# Shaping a nanobody interface against a Rhodococcus SCP2 domain protein

The target is an SCP2 domain-containing protein from Rhodococcus, and the sequence used may represent just one domain of it. The binding site spans several beta strands, their adjoining loops and a small part of a helix. The binder is a nanobody (VHH) of 119 residues.

Target sequence: MHVTNSTLAVATARLGALTGETPQAEGFRALGIAVRLVIDDSAHVVSLPPERSEAPDVTVALSSSDIVALADGDLGVVQALTQGRLGAQGPIFAAIGFAHVLTTL

Starting nanobody sequence: QVQLVESGGGLVQPGGSLRLSCAASGSTSNIIETGWYRQAPGEQRESVASMESNGRTNYADSVKGRFTISRDNAKNTVALQMNSLKPEDTAVYYCHAETVVNRGFYDYWGQGTQVTVSS

Structure prediction before any mutation:
Amino acid sequence: MHVTNSTLAVATARLGALTGETPQAEGFRALGIAVRLVIDDSAHVVSLPPERSEAPDVTVALSSSDIVALADGDLGVVQALTQGRLGAQGPIFAAIGFAHVLTTL
Amino acid sequence: QVQLVESGGGLVQPGGSLRLSCAASGSTSNIIETGWYRQAPGEQRESVASMESNGRTNYADSVKGRFTISRDNAKNTVALQMNSLKPEDTAVYYCHAETVVNRGFYDYWGQGTQVTVSS
């Protein structure tokens, strides 16, 4: 229970870089997409950017540990795709672009 | 693995109100969104209102200001309060739940409850 919460907290903290004035947030904004992110090991839903929550372009499912692994450089986007670790509803290339943004955190 | 049971449908006059309820059972911890769809004869099923696990609500434009979705986590129920009902609200209303398990998305539906708005 709380071990999962700890990884969720780390993943959520890393995702915070996408809402500020960081280079990572600029890169994400350049995609021009709204992402409904499901952190599926906790059934936790995060809207990115938060102000576009009503009309997401894509829903993406990742575990909290895989979010951290992408951000840390321990998991590549191609690896996540081939191992079934990236779930998507909607345009797959939007999901791939978002996963690539996660590697910049 | 999620079962949904609706209640509260019926016949009502224009301008009236109804409250629909949906009880969820089974693997409810995997639910990321619950809500209501409706389908009138000869029409496609359309989203009416939904609530995400984080509490965020969404409404169709045609029902904003008249319908309110609410949730009781202790009872695993979601309700739709329908006020100022119009004949065009006549439809079968379905409870819906979306789940995510191991990166897979799954939808569950109730059997539906008839709402008829007629003078």

All structures and binding effects described here are computed, not measured. Residues are numbered sequentially along each chain, with no antibody numbering scheme.

In the starting model, the nanobody's CDR1 rests I32 on target V38, A43 and V45, while CDR2 hydrogen-bonds to the target backbone. Binder E33, E52 and E98 form salt bridges with target R36. In CDR3, R103 pairs with target D40 and D66, and F105 lies across the strands.

Each step edits the current lead, initially the starting design. Edited positions always belong to the binder, and edits are carried forward only when predicted binding improves.

## The rim and the three binding loops

The first step changes N to T at position 58, in CDR2. With this edit, the target is predicted to find the nanobody an essentially unchanged partner. N58 only brushes target S53 and E54, and T58 makes no lasting contact, so there seems to be little to lose at this rim position.

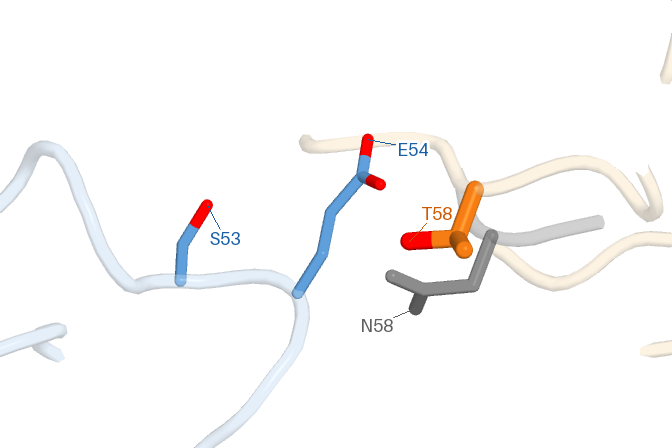
The N to T edit at position 58 is shown beside target S53 and E54, with the old side chain gray, the new one orange and target residues blue. Dashes in these pictures mark polar contacts in a single prediction; the text goes by what most predictions agree on, which may be fewer bonds.

The next step combines N to F at position 30, in CDR1, with V to Q at position 100, in CDR3. The variant's computed affinity falls far below that of the current lead. N30 grazes target A43 and V100 rests against target V38 and D40, but the variant cannot be placed reliably on the target. A bulky ring at the edge or a polar group in place of a compact hydrophobe could each be responsible.

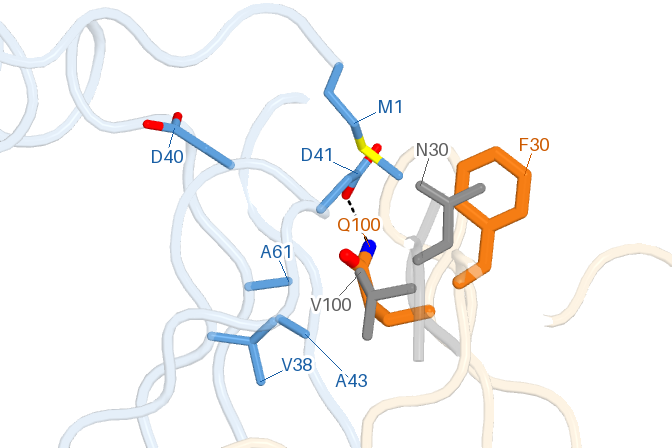
N to F at position 30 and V to Q at position 100 are shown with target residues including V38, D40 and A43.

A nanobody carrying R to L at position 56 and F to H at position 105 underperforms the current lead in predicted binding. In CDR2, L56 still touches target S53 but lacks the arginine's hydrogen bond to its backbone. F105 covers target T59, A61, A88 and Q89, whereas H105 keeps T59 and Q89, hydrogen-bonding to the latter. Uncovering the alanines is a plausible cost, although the two edits cannot be separated.

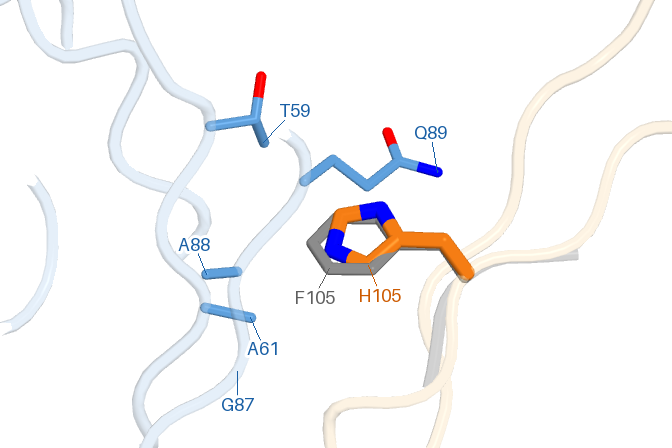
F to H at position 105 is shown with target T59, A61, G87, A88 and Q89.

When I to D at position 32 and E to I at position 98 are introduced together, modelled binding declines steeply. No trustworthy pose emerges, so only the old contacts can guide interpretation. One edit brings a charge to the nonpolar patch of target V38, A43 and V45, and the other removes a charge that pairs with target R36. Either mismatch could be damaging.

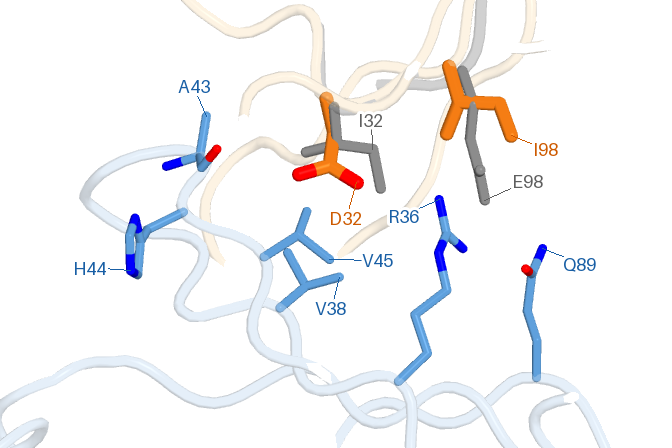
I to D at position 32 and E to I at position 98, laid onto the earlier design's pose, are shown with target residues including R36, V38, A43 and V45.

## CDR2 and the surface around target A43

If N to Y at position 58 and N to S at position 102 are engineered in, the predicted grip on the target stays about the same. Y58 lies against target S53 and E54 and hydrogen-bonds to the backbone of that serine. In CDR3, S102 skims target D40, as the asparagine does. Extra contact need not add affinity, perhaps because a hydrogen bond at the rim merely replaces one with water.

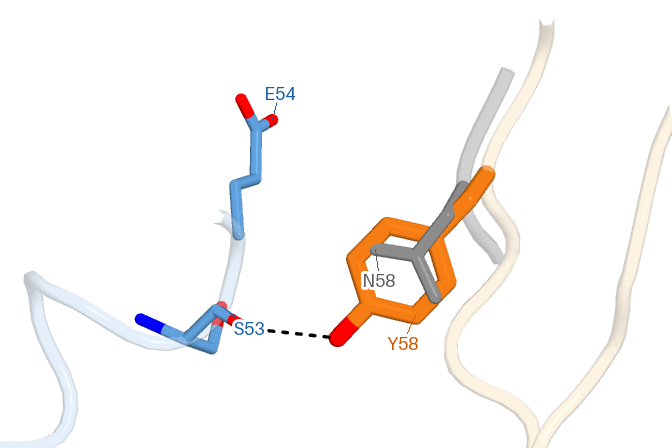
N to Y at position 58 is shown with target S53 and E54.

Changing S to H at position 53, in CDR2, lowers computed affinity relative to the current lead. The binder's serine hydrogen-bonds to the backbone of target A43, while histidine only leans on that residue. The salt bridge between binder E52 and target R36 also disappears, suggesting that the larger side chain disturbs its neighbour.

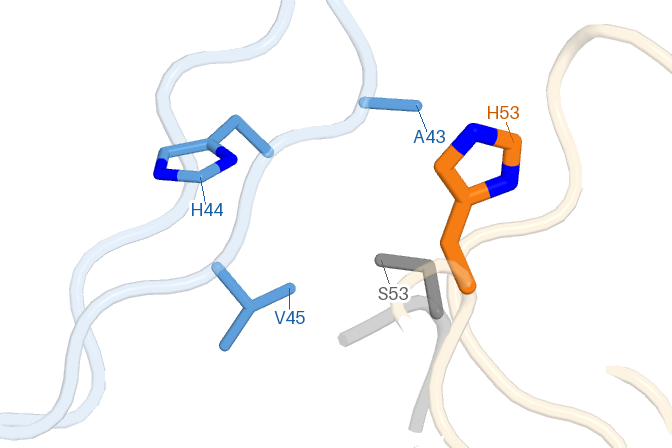
S to H at position 53 is shown with target A43, H44 and V45.

The nanobody with N to S at position 102 alone roughly matches the current lead in predicted binding. Both side chains make only glancing contact with target D40. This result also suggests that the earlier pairing with Y58 did not conceal two opposing effects.

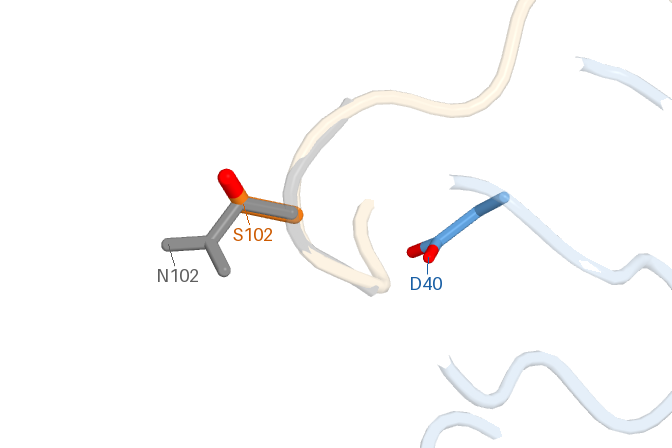
N to S at position 102 is shown with target D40.

When R to N at position 56 is introduced with N to T at position 58, predicted binding improves, and this variant becomes the current lead. N56 gives up the arginine's hydrogen bond and packing at target S53, lightly touching target S47 and S53 instead. T58 now settles against target E54. Since T58 alone was neutral, the gain probably comes from N56 or from the combination. The contacts offer no clear explanation, though a shorter side chain has less flexibility to lose on binding.

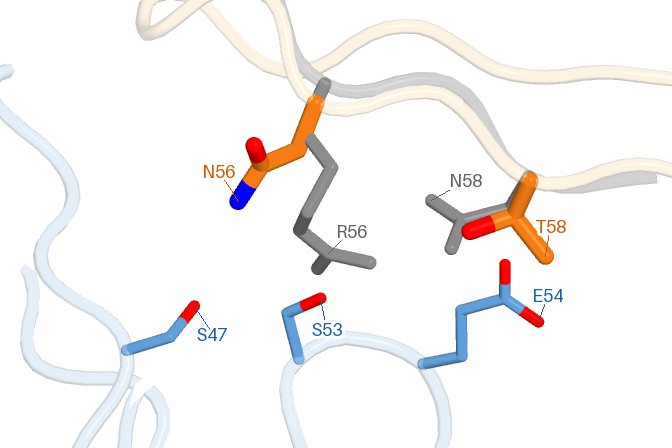
R to N at position 56 and N to T at position 58 are shown with target S47, S53 and E54.

With S to Y at position 53, the target is expected to find the nanobody a much looser partner. Tyrosine lies on target A43 and H44 but forfeits the hydrogen bond to the A43 backbone. Binder N54 also loses its bond to the backbone of target V45, although binder E52 gains contact with that valine. As with histidine, a ring appears to disrupt the close approach that serine allows.

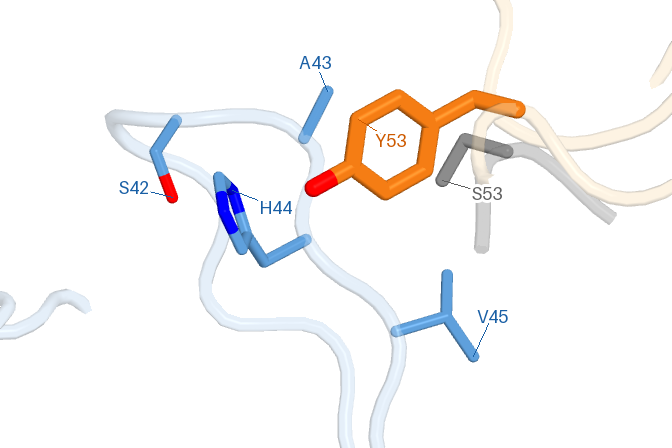
S to Y at position 53 is shown with target S42, A43, H44 and V45.

Changing I to V at position 32 raises computed affinity over the current lead, and the edit is kept. Isoleucine touches target V38, A43 and V45, whereas valine, one carbon smaller, retains just A43. Elsewhere, binder E52 gains packing on target R36, binder F105 reaches target G87, and the backbone of binder N102 hydrogen-bonds to target D40. Binder R103 loses its packing on D40. The smaller hydrophobe may let the surrounding loops seat more comfortably.

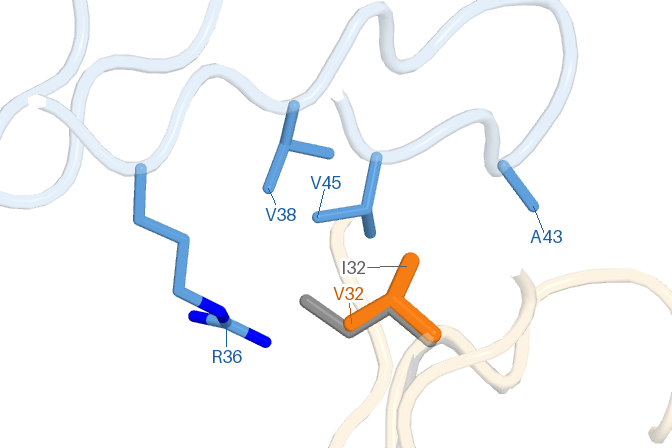
I to V at position 32 is shown with target R36, V38, A43 and V45.

The variant carrying N to G at position 54, in CDR2, falls short of the current lead in modelled binding. N54 both rests on target V45 and hydrogen-bonds to its backbone. Glycine keeps no stable contact, and binder E52 stops packing on target R36. Removing the side chain probably costs an anchor and loosens the loop.

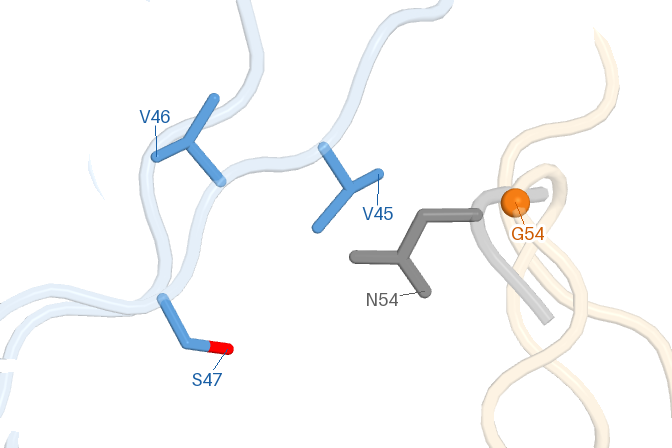
N to G at position 54 is shown with target V45, V46 and S47.

## The neighbourhood of target R36

When E to R at position 52 is introduced into CDR2, predicted binding declines. The glutamate forms a salt bridge with target R36, while the arginine puts a positive charge beside it. R52 does hydrogen-bond to target S47 and the backbone of target S53, and binder E33 picks up a salt bridge with R36. These gains apparently fail to offset replacing attraction with repulsion.

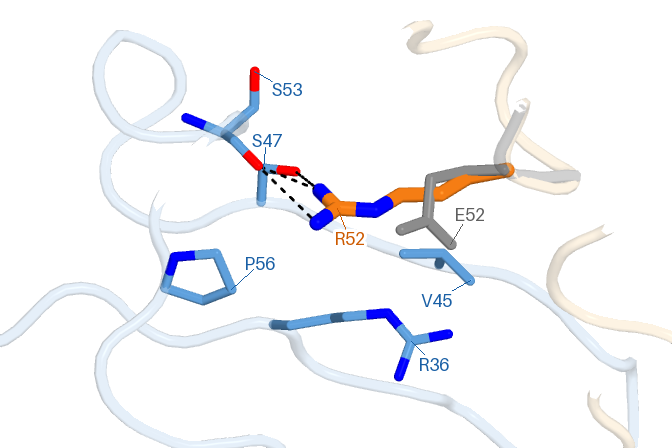
E to R at position 52 is shown with target R36, V45, S47, S53 and P56.

With E to Q at position 33, in CDR1, the target is predicted to gain a tighter partner, and this variant takes over as the current lead. Although E33 pairs with target R36 in the starting design, by this stage it only grazes that residue, as does Q33. The contacts therefore leave the gain unexplained. One possibility is that a carboxylate without a firm partner is costly to shield from water, while a neutral amide of similar shape costs less.

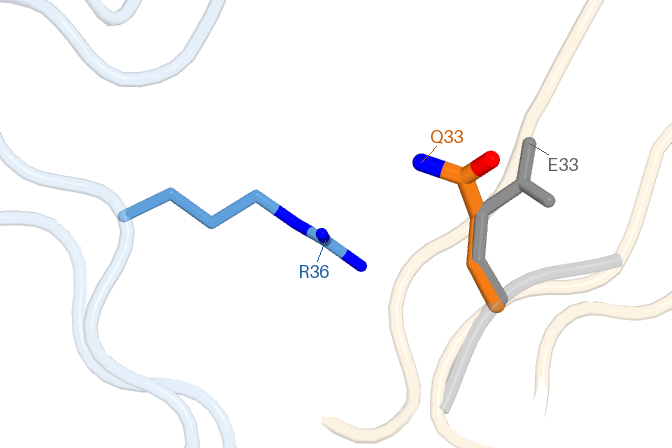
E to Q at position 33 is shown with target R36.

## CDR3 on the strands, and the adjoining CDR1 and CDR2 edges

Combining T to P at position 57 with F to N at position 105 drops computed affinity far below that of the current lead. In CDR2, proline brushes target E54 just as threonine does. N105 hydrogen-bonds to target Q89 but abandons the ring's packing on target T59, A61, G87, A88 and Q89. Binder N102 loses its backbone bond to target D40, and binder R103 its salt bridge with target D66. Loss of the ring is the likelier cause, but proline's constraint on the backbone may contribute.

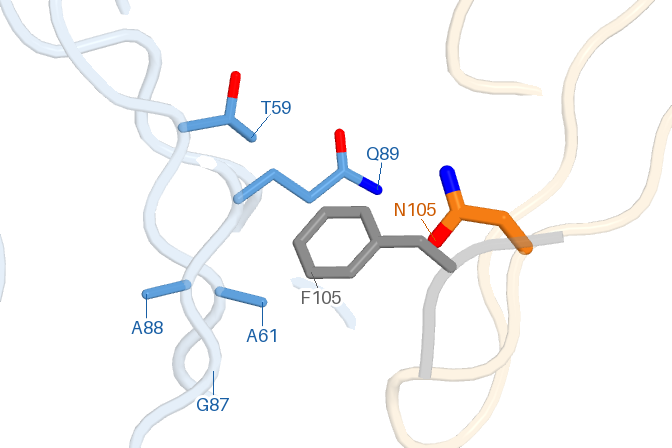
F to N at position 105 is shown with target T59, A61, G87, A88 and Q89.

The nanobody with E to L at position 98, in CDR3, greatly underperforms the current lead in predicted binding. Leucine cannot form the salt bridge with target R36 and only skims R36 and Q89. Binder R103 regains packing on target D40, but binder N102 loses its bond to D40 and binder F105 slips off target G87. This single edit suggests that the charge pair helps position the whole loop.

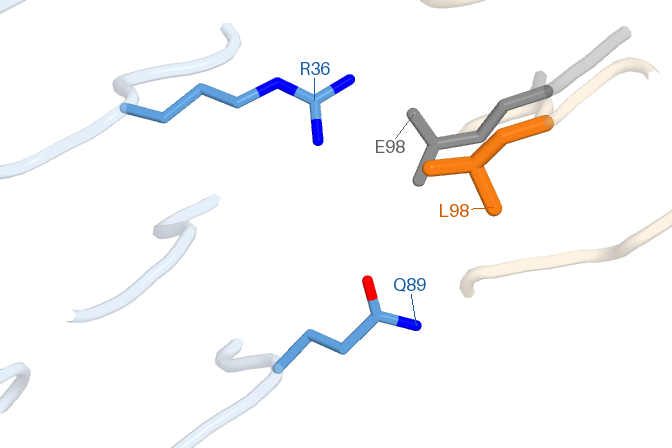
E to L at position 98 is shown with target R36 and Q89.

When S to I at position 53 and E to W at position 98 are introduced, modelled binding declines sharply. I53 trades the hydrogen bond to the backbone of target A43 for faint contact with A43 and V45. W98 spreads over target R36, V38 and T59 but supplies no negative charge. Binder E52 loses its packing on R36, and binder N102 its bond to target D40. Other substitutions at each position have fared poorly alone, so both edits may contribute.

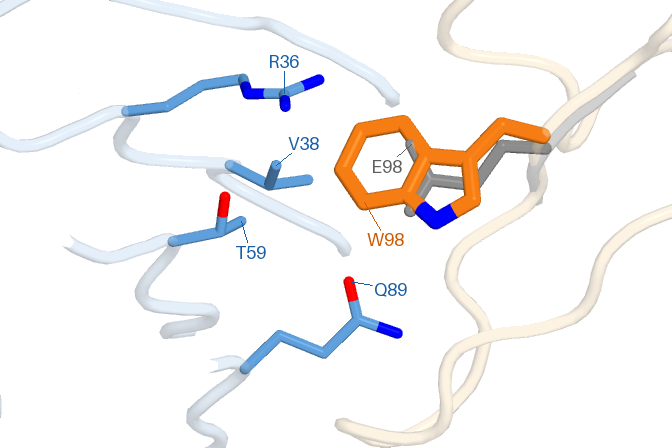
E to W at position 98 is shown with target R36, V38, T59 and Q89.

If N to S at position 30 and F to I at position 105 are engineered in, the target is expected to hold the nanobody far more loosely. Position 30 stays in marginal contact with target A43. I105 keeps target T59 and Q89 but misses A61, G87 and A88, and binder N102 again loses its bond to target D40. Although the edits are not separated, the contacts suggest that a branched hydrophobe cannot stand in for a broad, flat ring.

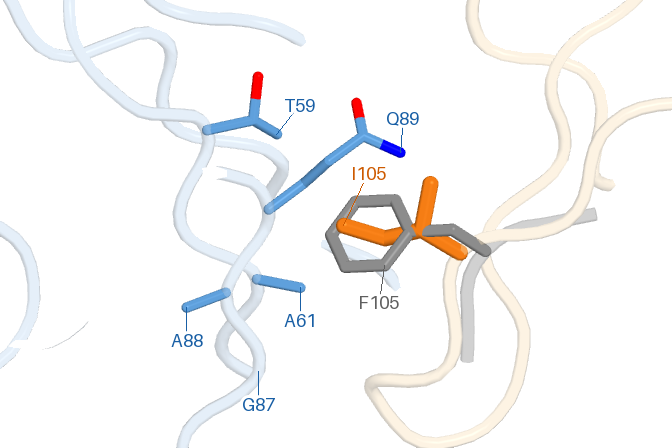
F to I at position 105 is shown with target T59, A61, G87, A88 and Q89.

Pairing N to G at position 54 with T to H at position 58 lowers computed affinity relative to the current lead. G54 again loses the hydrogen bond and packing at target V45, while H58 touches target S53 as well as E54. The glycine edit was already unfavourable alone, and the added rim contact does not rescue it.

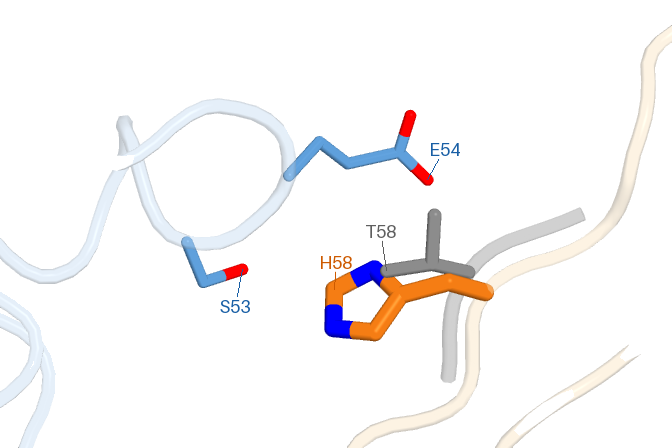
T to H at position 58 is shown with target S53 and E54.

## The interface as a whole

The best design overall carries I to V at position 32, E to Q at position 33, R to N at position 56 and N to T at position 58. It is predicted to bind far better than the starting design, and its interface is modelled with confidence. In this model, binder N56 hydrogen-bonds to target S47.

Final nanobody sequence: QVQLVESGGGLVQPGGSLRLSCAASGSTSNIVQTGWYRQAPGEQRESVASMESNGNTTYADSVKGRFTISRDNAKNTVALQMNSLKPEDTAVYYCHAETVVNRGFYDYWGQGTQVTVSS

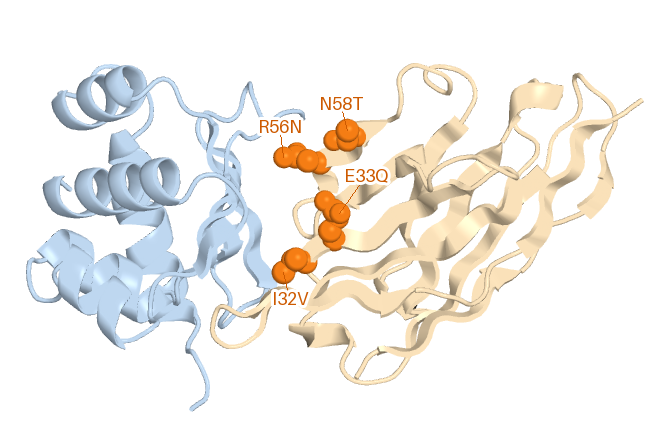
The whole final complex is shown with the target pale blue, the binder pale orange and the side chains that differ from the start as orange spheres.

The predictions favor acidic side chains at binder positions 52 and 98, facing target R36, and a flat, nonpolar ring at 105, covering target T59, A61 and G87 to Q89. They favor small hydrogen-bonding residues, the binder's S53 and N54, along the backbone of target A43 and V45. Binder R103 bridges target D40 and D66, and binder V100 rests on target V38 and D40, but R103 was never edited and V100 never edited alone.

Around these anchors, the models prefer a compact valine at binder position 32, a neutral glutamine at 33, and asparagine at 56 together with threonine at 58. Positions 58 and 102 appear tolerant of change. The predictions argue against bulk at 53, glycine at 54, positive charge at 52, nonpolar replacements at 98, and smaller or more polar substitutes for F105. On this target, added contacts do not appear to compensate for losing a well-placed salt bridge or a hydrogen bond to the strand backbone.